# Mutating a minibinder against a Salinisphaera SinR family protein

The target is a SinR family protein from Salinisphaera, possibly a single domain of it.

Target sequence: MKNRFILVVDDATKEQRDEITQFFQEQQTGYWHWFKDTWLITDISQRWNSVSLRDAIQRLIPGVNTLILKVESGTDWAAFGRKEQFEWLHKTWND

Starting minibinder: SPARFPYSAAELRAAGFSERQVRILREEDPAIAARLVDFVKKNPESALAFFGGGPPDEDDEEPLARFLRLLRSGRVKLPN

In silico complex, binder last:
Amino acid sequence: MKNRFILVVDDATKEQRDEITQFFQEQQTGYWHWFKDTWLITDISQRWNSVSLRDAIQRLIPGVNTLILKVESGTDWAAFGRKEQFEWLHKTWND
Amino acid sequence: SPARFPYSAAELRAAGFSERQVRILREEDPAIAARLVDFVKKNPESALAFFGGGPPDEDDEEPLARFLRLLRSGRVKLPN
């Protein structure tokens, strides 16, 4: 069973947002990042909880306002946008 | 001699790469690109998770391109 998180940052620079995405790629963690300040994360190995993920993000981008929500398995979602933006949600988030 | 890049555009499309991603792979070092494609073919669900999530802006680095840069630099190591 995997953990699911929503990560939101407030007023991060482009460089800070790139560091977040690079971090998830380095950790080989599934992520969705189509909205500027938002990542959805799948933690297959269950290595994080909301506190430890927040702490990891704060080490990357100290002082940037950050919110982490853990999402329970089976929680429904709806989105509006282009079809390719949500392929990952259908194939990876829902899995 | 080093291995040549053994995948056609059609094979890459069938593995799930977009047209843009096919161009990125063809412009990369053939050995590095082949390692990534081999990984994707063996681990399709995991690989989609790593670079399928897309950037929000046109100015952002394409996720596959970023992953290849990290792979070249040794900051990412493909599991096996």

All structures and effects described here come from computer predictions, and none has been confirmed by experiment.

## Binder helices 4 and 5 and the loop beyond

The first candidate carries F51Y in binder helix 4, where Phe51 has no steady contact with the target. The mutation is predicted to be neutral and is not kept. Tyr51 finds no lasting partner either, so its hydroxyl seems to add little.

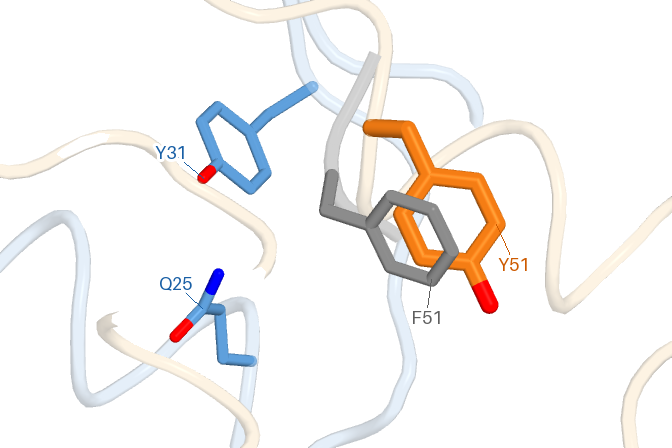
F51Y near the target's Gln25 and Tyr31, with the old side chain in gray, the new one in orange and target residues in blue. Throughout, dashed lines are the polar contacts of just the one model drawn; a bond that most other predictions lack is treated as absent in the text.

R75D reverses the charge of a binder loop residue that forms a salt bridge with the target's Glu26. Predicted affinity is essentially unchanged, and the starting design stays. Asp75 makes no steady contact, but the binder shifts, and its Arg13 pairs with the target's Glu87. Such new contacts may offset the lost bridge.

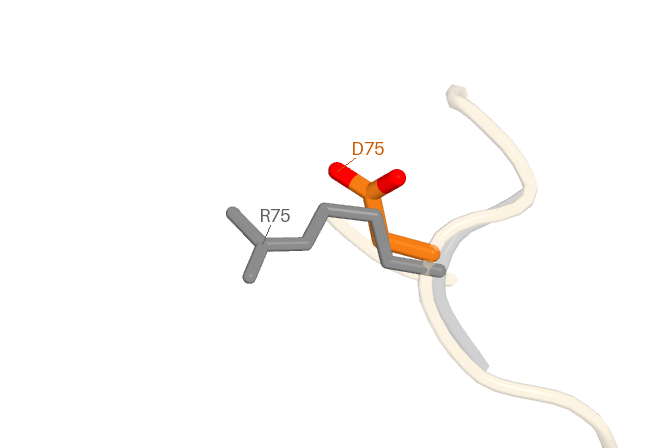
R75D, with the old binder laid onto the new pose and no target residue close enough to draw.

In binder helix 5, Phe67 rests against the target's Gln25, and F67L replaces its ring with a smaller, branched group. The calculation disfavors this candidate. It yields no reliable binding arrangement, which suggests that the ring helps seat the helix.

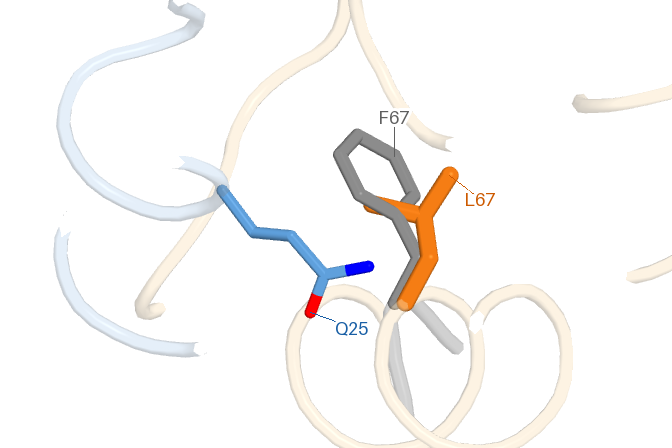
F67L beside the target's Gln25.

Next door, R66M replaces an arginine that pairs with the target's Asp18 and lies against Thr21 and Gln25. This candidate is expected to be a stronger binder and becomes the best design so far. Met66 gives up the salt bridge but packs along all of those residues and Gln22, while the backbone of binder Phe67 gains a hydrogen bond to the target's Gln25. A flexible, uncharged chain probably fits this helical surface more snugly.

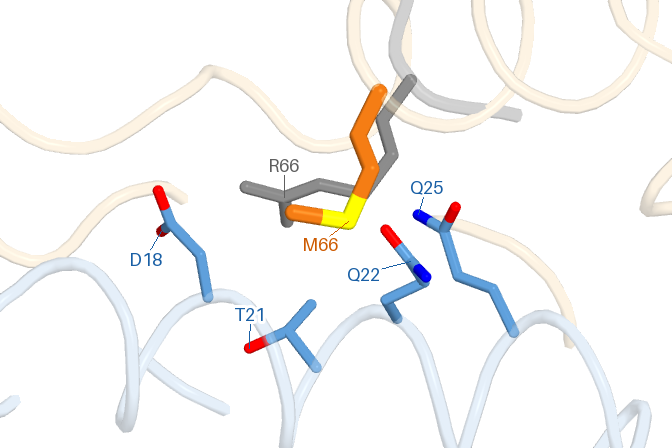
R66M among the target's Asp18, Thr21, Gln22 and Gln25.

## The central loop and its flanking helices

With Met66 in place, G54I adds a side chain to a binder loop glycine that only grazes the target's His33 and Trp34. The predicted effect is neutral, so glycine stays. Ile54 packs against Trp34, but the benefit may be canceled by the loss of glycine's backbone freedom.

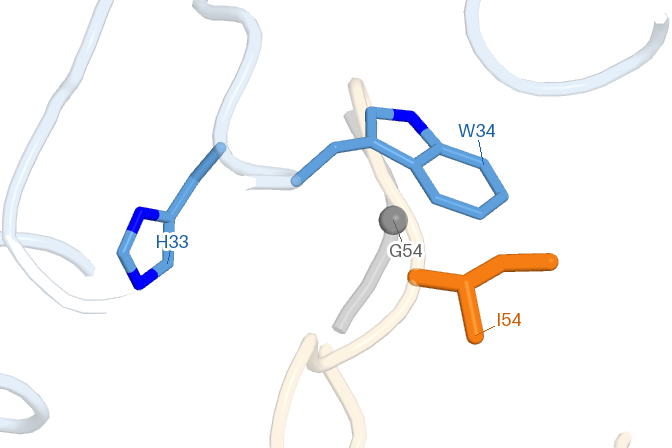
G54I next to the target's His33 and Trp34.

Further along the loop, binder Glu61 sits near the target's Asp18, which is also negative. E61R makes the charges complementary. Predicted affinity decreases, and the mutation is dropped. Arg61 does form a salt bridge with Asp18, but binder Met66 loses contact with the target's Gln25. An exposed charge pair may be worth less than the packing it disturbs.

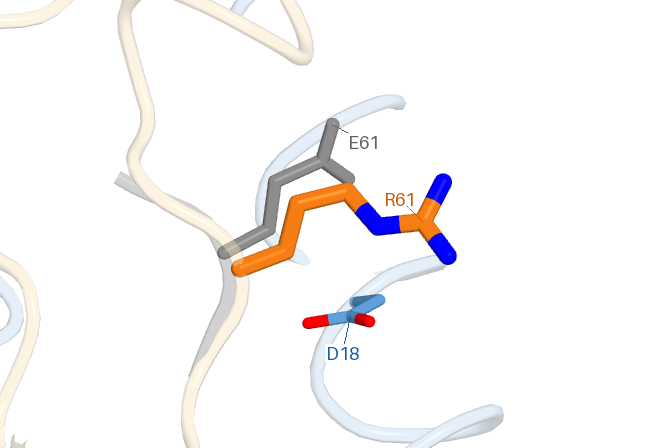
E61R facing the target's Asp18.

F51L returns to helix 4, where binder Phe51 now just brushes the target's Tyr31. The modelled interface is about as good as before, and Phe51 is retained. Like tyrosine, leucine makes no steady contact here, so the position appears to contribute little directly.

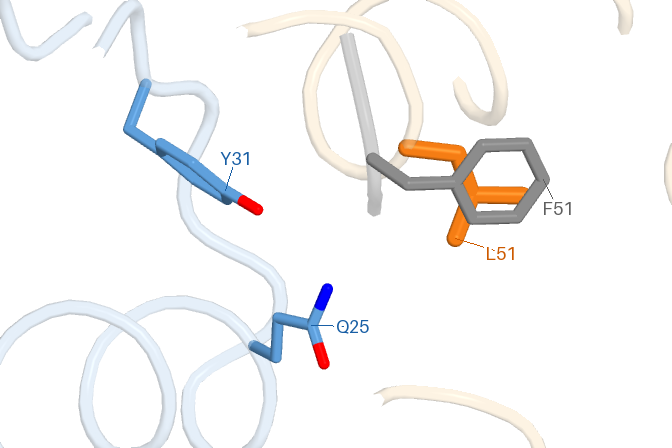
F51L near the target's Gln25 and Tyr31.

## Along the target's helix from Asp18 to Glu26

R75Y puts an aromatic ring in place of the binder arginine that pairs with the target's Glu26. It is predicted to be deleterious and is set aside. Tyr75 lies against the target's Gln22 and Glu26 without a salt bridge. Aspartate also lost that bridge at no clear cost, though in a shifted pose, so the missing charge pair may not be the whole explanation.

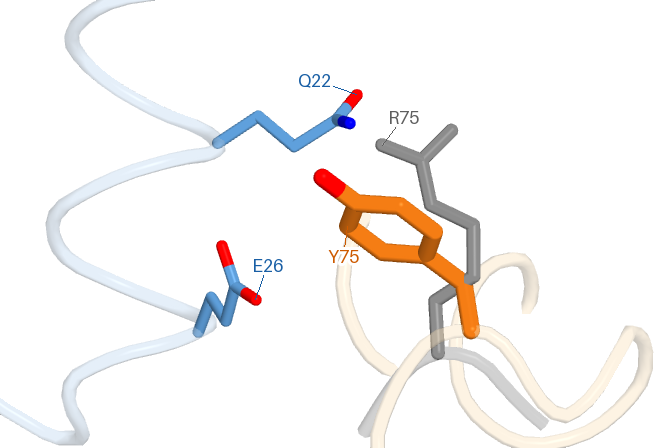
R75Y beside the target's Gln22 and Glu26.

M66F enlarges the binder methionine that spans the target's Asp18, Thr21, Gln22 and Gln25. The modelled interface deteriorates, so Met66 remains. Phe66 no longer touches Gln25, probably because a rigid ring cannot follow the surface as methionine does. Being hydrophobic does not seem to be enough.

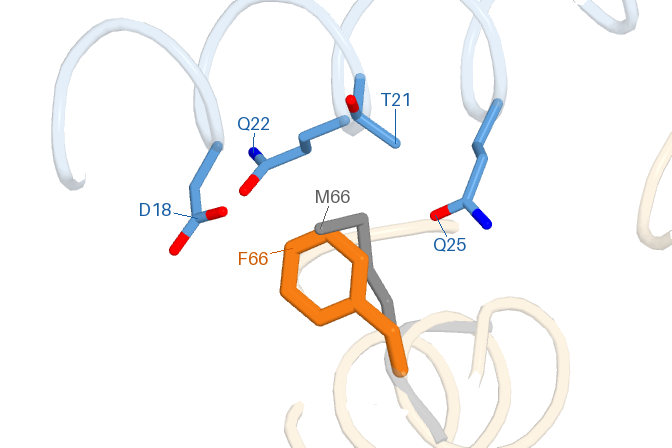
M66F among the target's Asp18, Thr21, Gln22 and Gln25.

Binder Val76, in the loop after helix 5, leans on the target's Glu26, and V76K places a positive charge there. This candidate is expected to be a much weaker binder and is discarded. No dependable complex emerges. The compact valine may anchor the loop in a way that a long, charged lysine cannot, even beside an acidic partner.

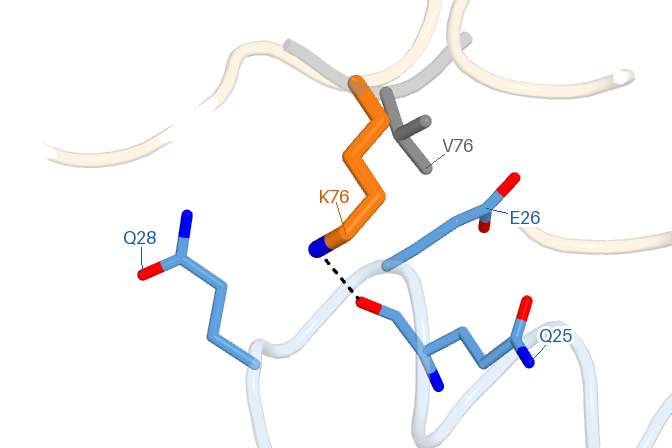
V76K near the target's Gln25, Glu26 and Gln28.

## Helix 3, behind the contact surface

V37A trims a residue in binder helix 3 that has no steady contact with the target. Predicted affinity increases, and this candidate, carrying Ala37 and Met66, is now the best design so far. Ala37 makes no steady contact either. Elsewhere, the backbone of binder Ala49 gains a hydrogen bond to the target's Trp88, and binder Phe50 settles against the target's Gly30, while some central loop contacts change. The effect is presumably indirect, with the smaller side chain perhaps letting helix 4 sit differently.

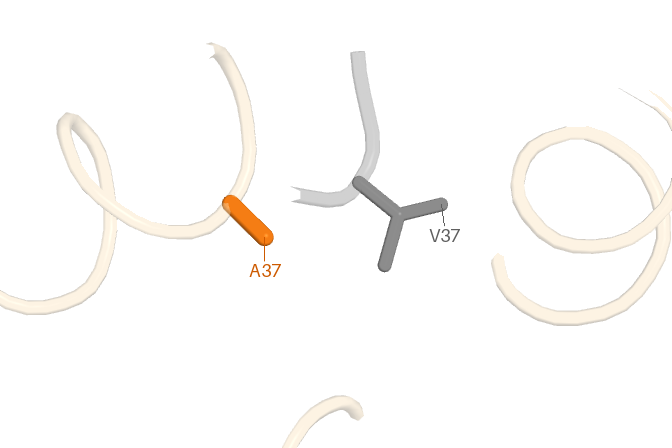
V37A, with no target residue close enough to draw.

## Helix 5 and the loop leading into it

F67Y adds a hydroxyl to binder Phe67, whose backbone hydrogen-bonds to the target's Gln25. The calculation disfavors the mutation, and it is not adopted. Tyr67 keeps that bond and also packs against Gln25, so the contacts do not explain the result. Together with the leucine candidate, it suggests a close fit around phenylalanine.

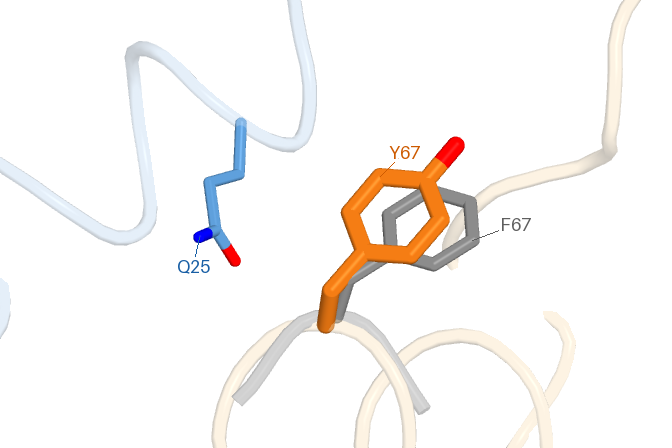
F67Y beside the target's Gln25.

M66E introduces an acid where binder Met66 now covers the target's Thr21, Gln22 and Gln25. Predicted affinity falls sharply, leaving methionine in place. The binder cannot be positioned with confidence. Glutamate would probably be costly to bury here and be repelled by the target's nearby Asp18.

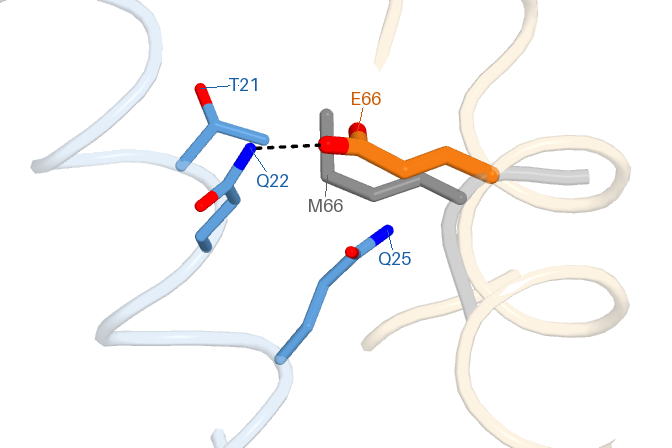
M66E near the target's Thr21, Gln22 and Gln25.

G54E places an acid in the central loop, where binder Gly54 skims the target's His33 and Trp34. It is predicted to be deleterious and is not carried forward. Glu54 touches Trp34 and forms a salt bridge with the target's Arg82, but binder Leu48, Ala49 and Phe50 lose their respective contacts with the target's Lys91, Trp88 and Gly30. The new pairing may come at the expense of helix 4.

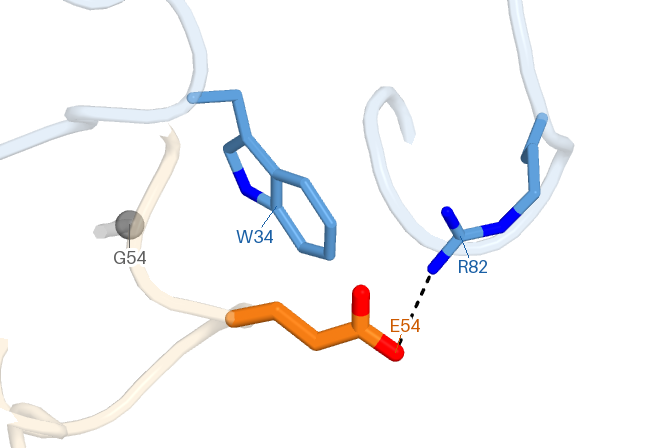
G54E with the target's Trp34 and Arg82, the old binder laid onto the new pose.

Back in helix 5, binder Leu70 lies against the target's Gln22 and Gln25, and L70Q makes it polar. A weaker binder is expected, so leucine stays. Gln70 still touches Gln22 but trades packing against Gln25 for a hydrogen bond. That bond may merely replace one with water, whereas leucine can bury nonpolar surface against the glutamines' carbon chains.

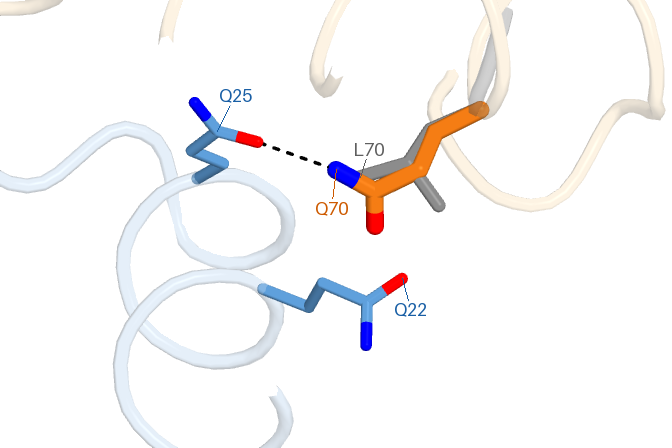
L70Q beside the target's Gln22 and Gln25.

## Around the target's Trp88 and Trp34

L48V shortens a residue in binder helix 4 that contacts the target's Glu87, Trp88 and Lys91. The modelled interface deteriorates, and the candidate is dropped. Val48 no longer reaches Lys91, and binder Phe50 loses contact with the target's Thr29 and Gly30. Leucine's reach, and perhaps its greater preference for helices, seems to matter.

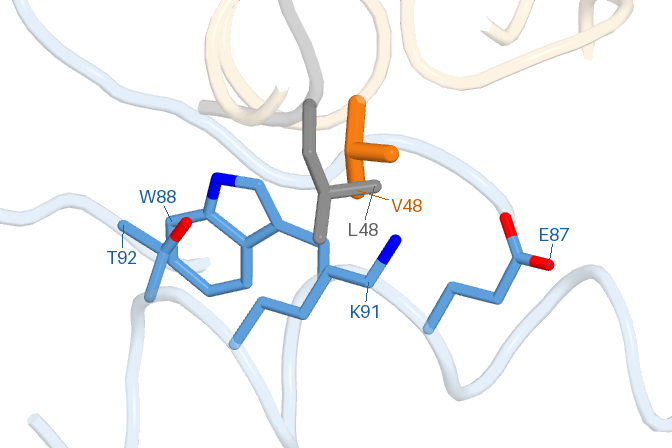
L48V near the target's Glu87, Trp88, Lys91 and Thr92.

In the central loop, binder Pro56 nestles against the target's His33, Trp34, Phe35 and Lys36. P56Y substitutes a large aromatic side chain. Predicted affinity decreases, and proline is retained. Tyr56 touches the same residues and adds a backbone hydrogen bond with His33, so the contacts do not account for the decline. Proline's rigidity may help hold the loop in shape.

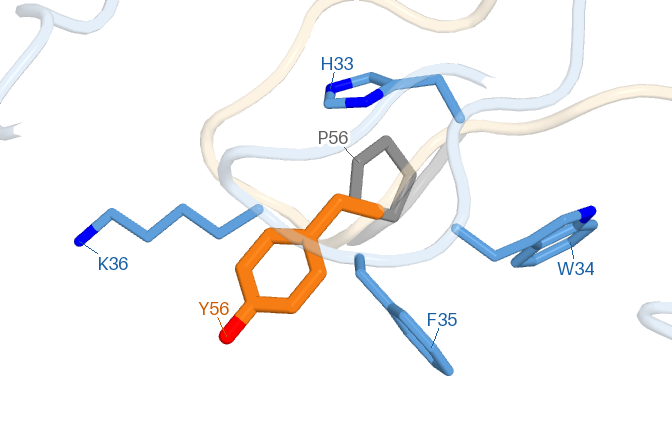
P56Y against the target's His33, Trp34, Phe35 and Lys36.

P55R replaces the neighboring binder proline, which has only marginal contact with the target's His33 and Trp34. The mutation is predicted to be beneficial and joins Ala37 and Met66 in the best design so far. Arg55 forms a backbone-to-backbone hydrogen bond with His33, and the backbone of binder Gly53 bonds to Trp34. Proline lacks an amide hydrogen and restricts the backbone, so its removal may matter more than arginine's charge, although no other residue is tested here.

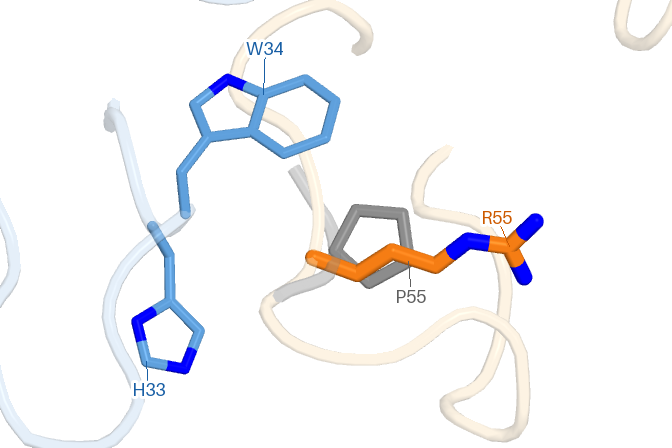
P55R next to the target's His33 and Trp34.

## Helix 5 at the target's Gln25

F67L is tried on this updated design, in which binder Phe67 hydrogen-bonds through its backbone to the target's Gln25. The calculation strongly disfavors it, and Phe67 stays. Leu67 preserves that bond, but binder Leu48 loses contact with the target's Glu87 and Trp88, and binder Ala49 loses its bond to Trp88. These distant losses suggest that the phenylalanine supports the arrangement of helices 4 and 5.

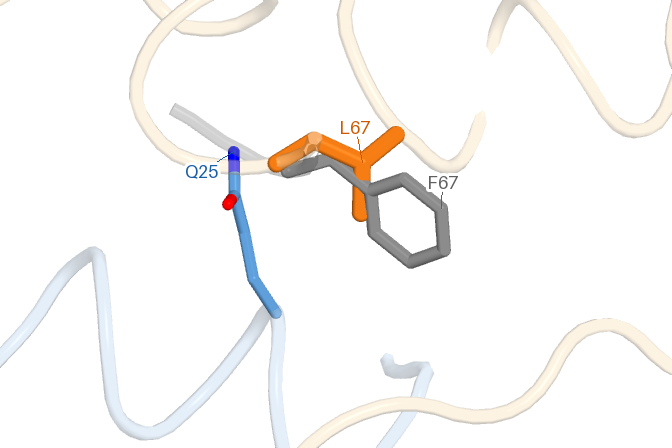
F67L beside the target's Gln25.

## What this target asks of a binder

The best design overall combines V37A, P55R and R66M. Its interface is modelled with confidence, and it is expected to be a much stronger binder than the starting design.

Final sequence: SPARFPYSAAELRAAGFSERQVRILREEDPAIAARLADFVKKNPESALAFFGGGRPDEDDEEPLAMFLRLLRSGRVKLPN

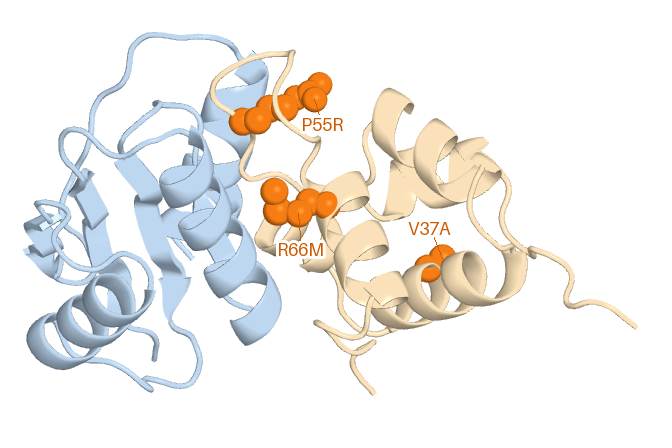
The whole final complex, with the target in pale blue, the binder in pale orange and side chains that differ from the start as orange spheres.

Along the target's helix from Thr21 to Glu26, the predictions favor nonpolar packing, even though the surface is polar. The binder does best with flexible methionine at 66, phenylalanine at 67, leucine at 70 and compact valine at 76. Its Arg75 pairs with the target's Glu26, although that bridge appears dispensable if the pose shifts.

At the target's His33 to Lys36, the calculation favors backbone hydrogen bonds from binder Gly53 and Arg55, followed by rigid Pro56. Near the target's Trp88 and Lys91, it prefers the reach of binder Leu48, with Ala49 bonding to Trp88 and Phe50 covering the target's Gln28 to Gly30. Behind this surface, alanine is favored over valine at binder position 37, while position 51 tolerates both substitutions tried.

The predictions argue most strongly against an acid at binder position 66, lysine at 76 and leucine at 67. They also disfavor the new salt bridges from binder positions 54 and 61, each of which coincides with lost packing elsewhere.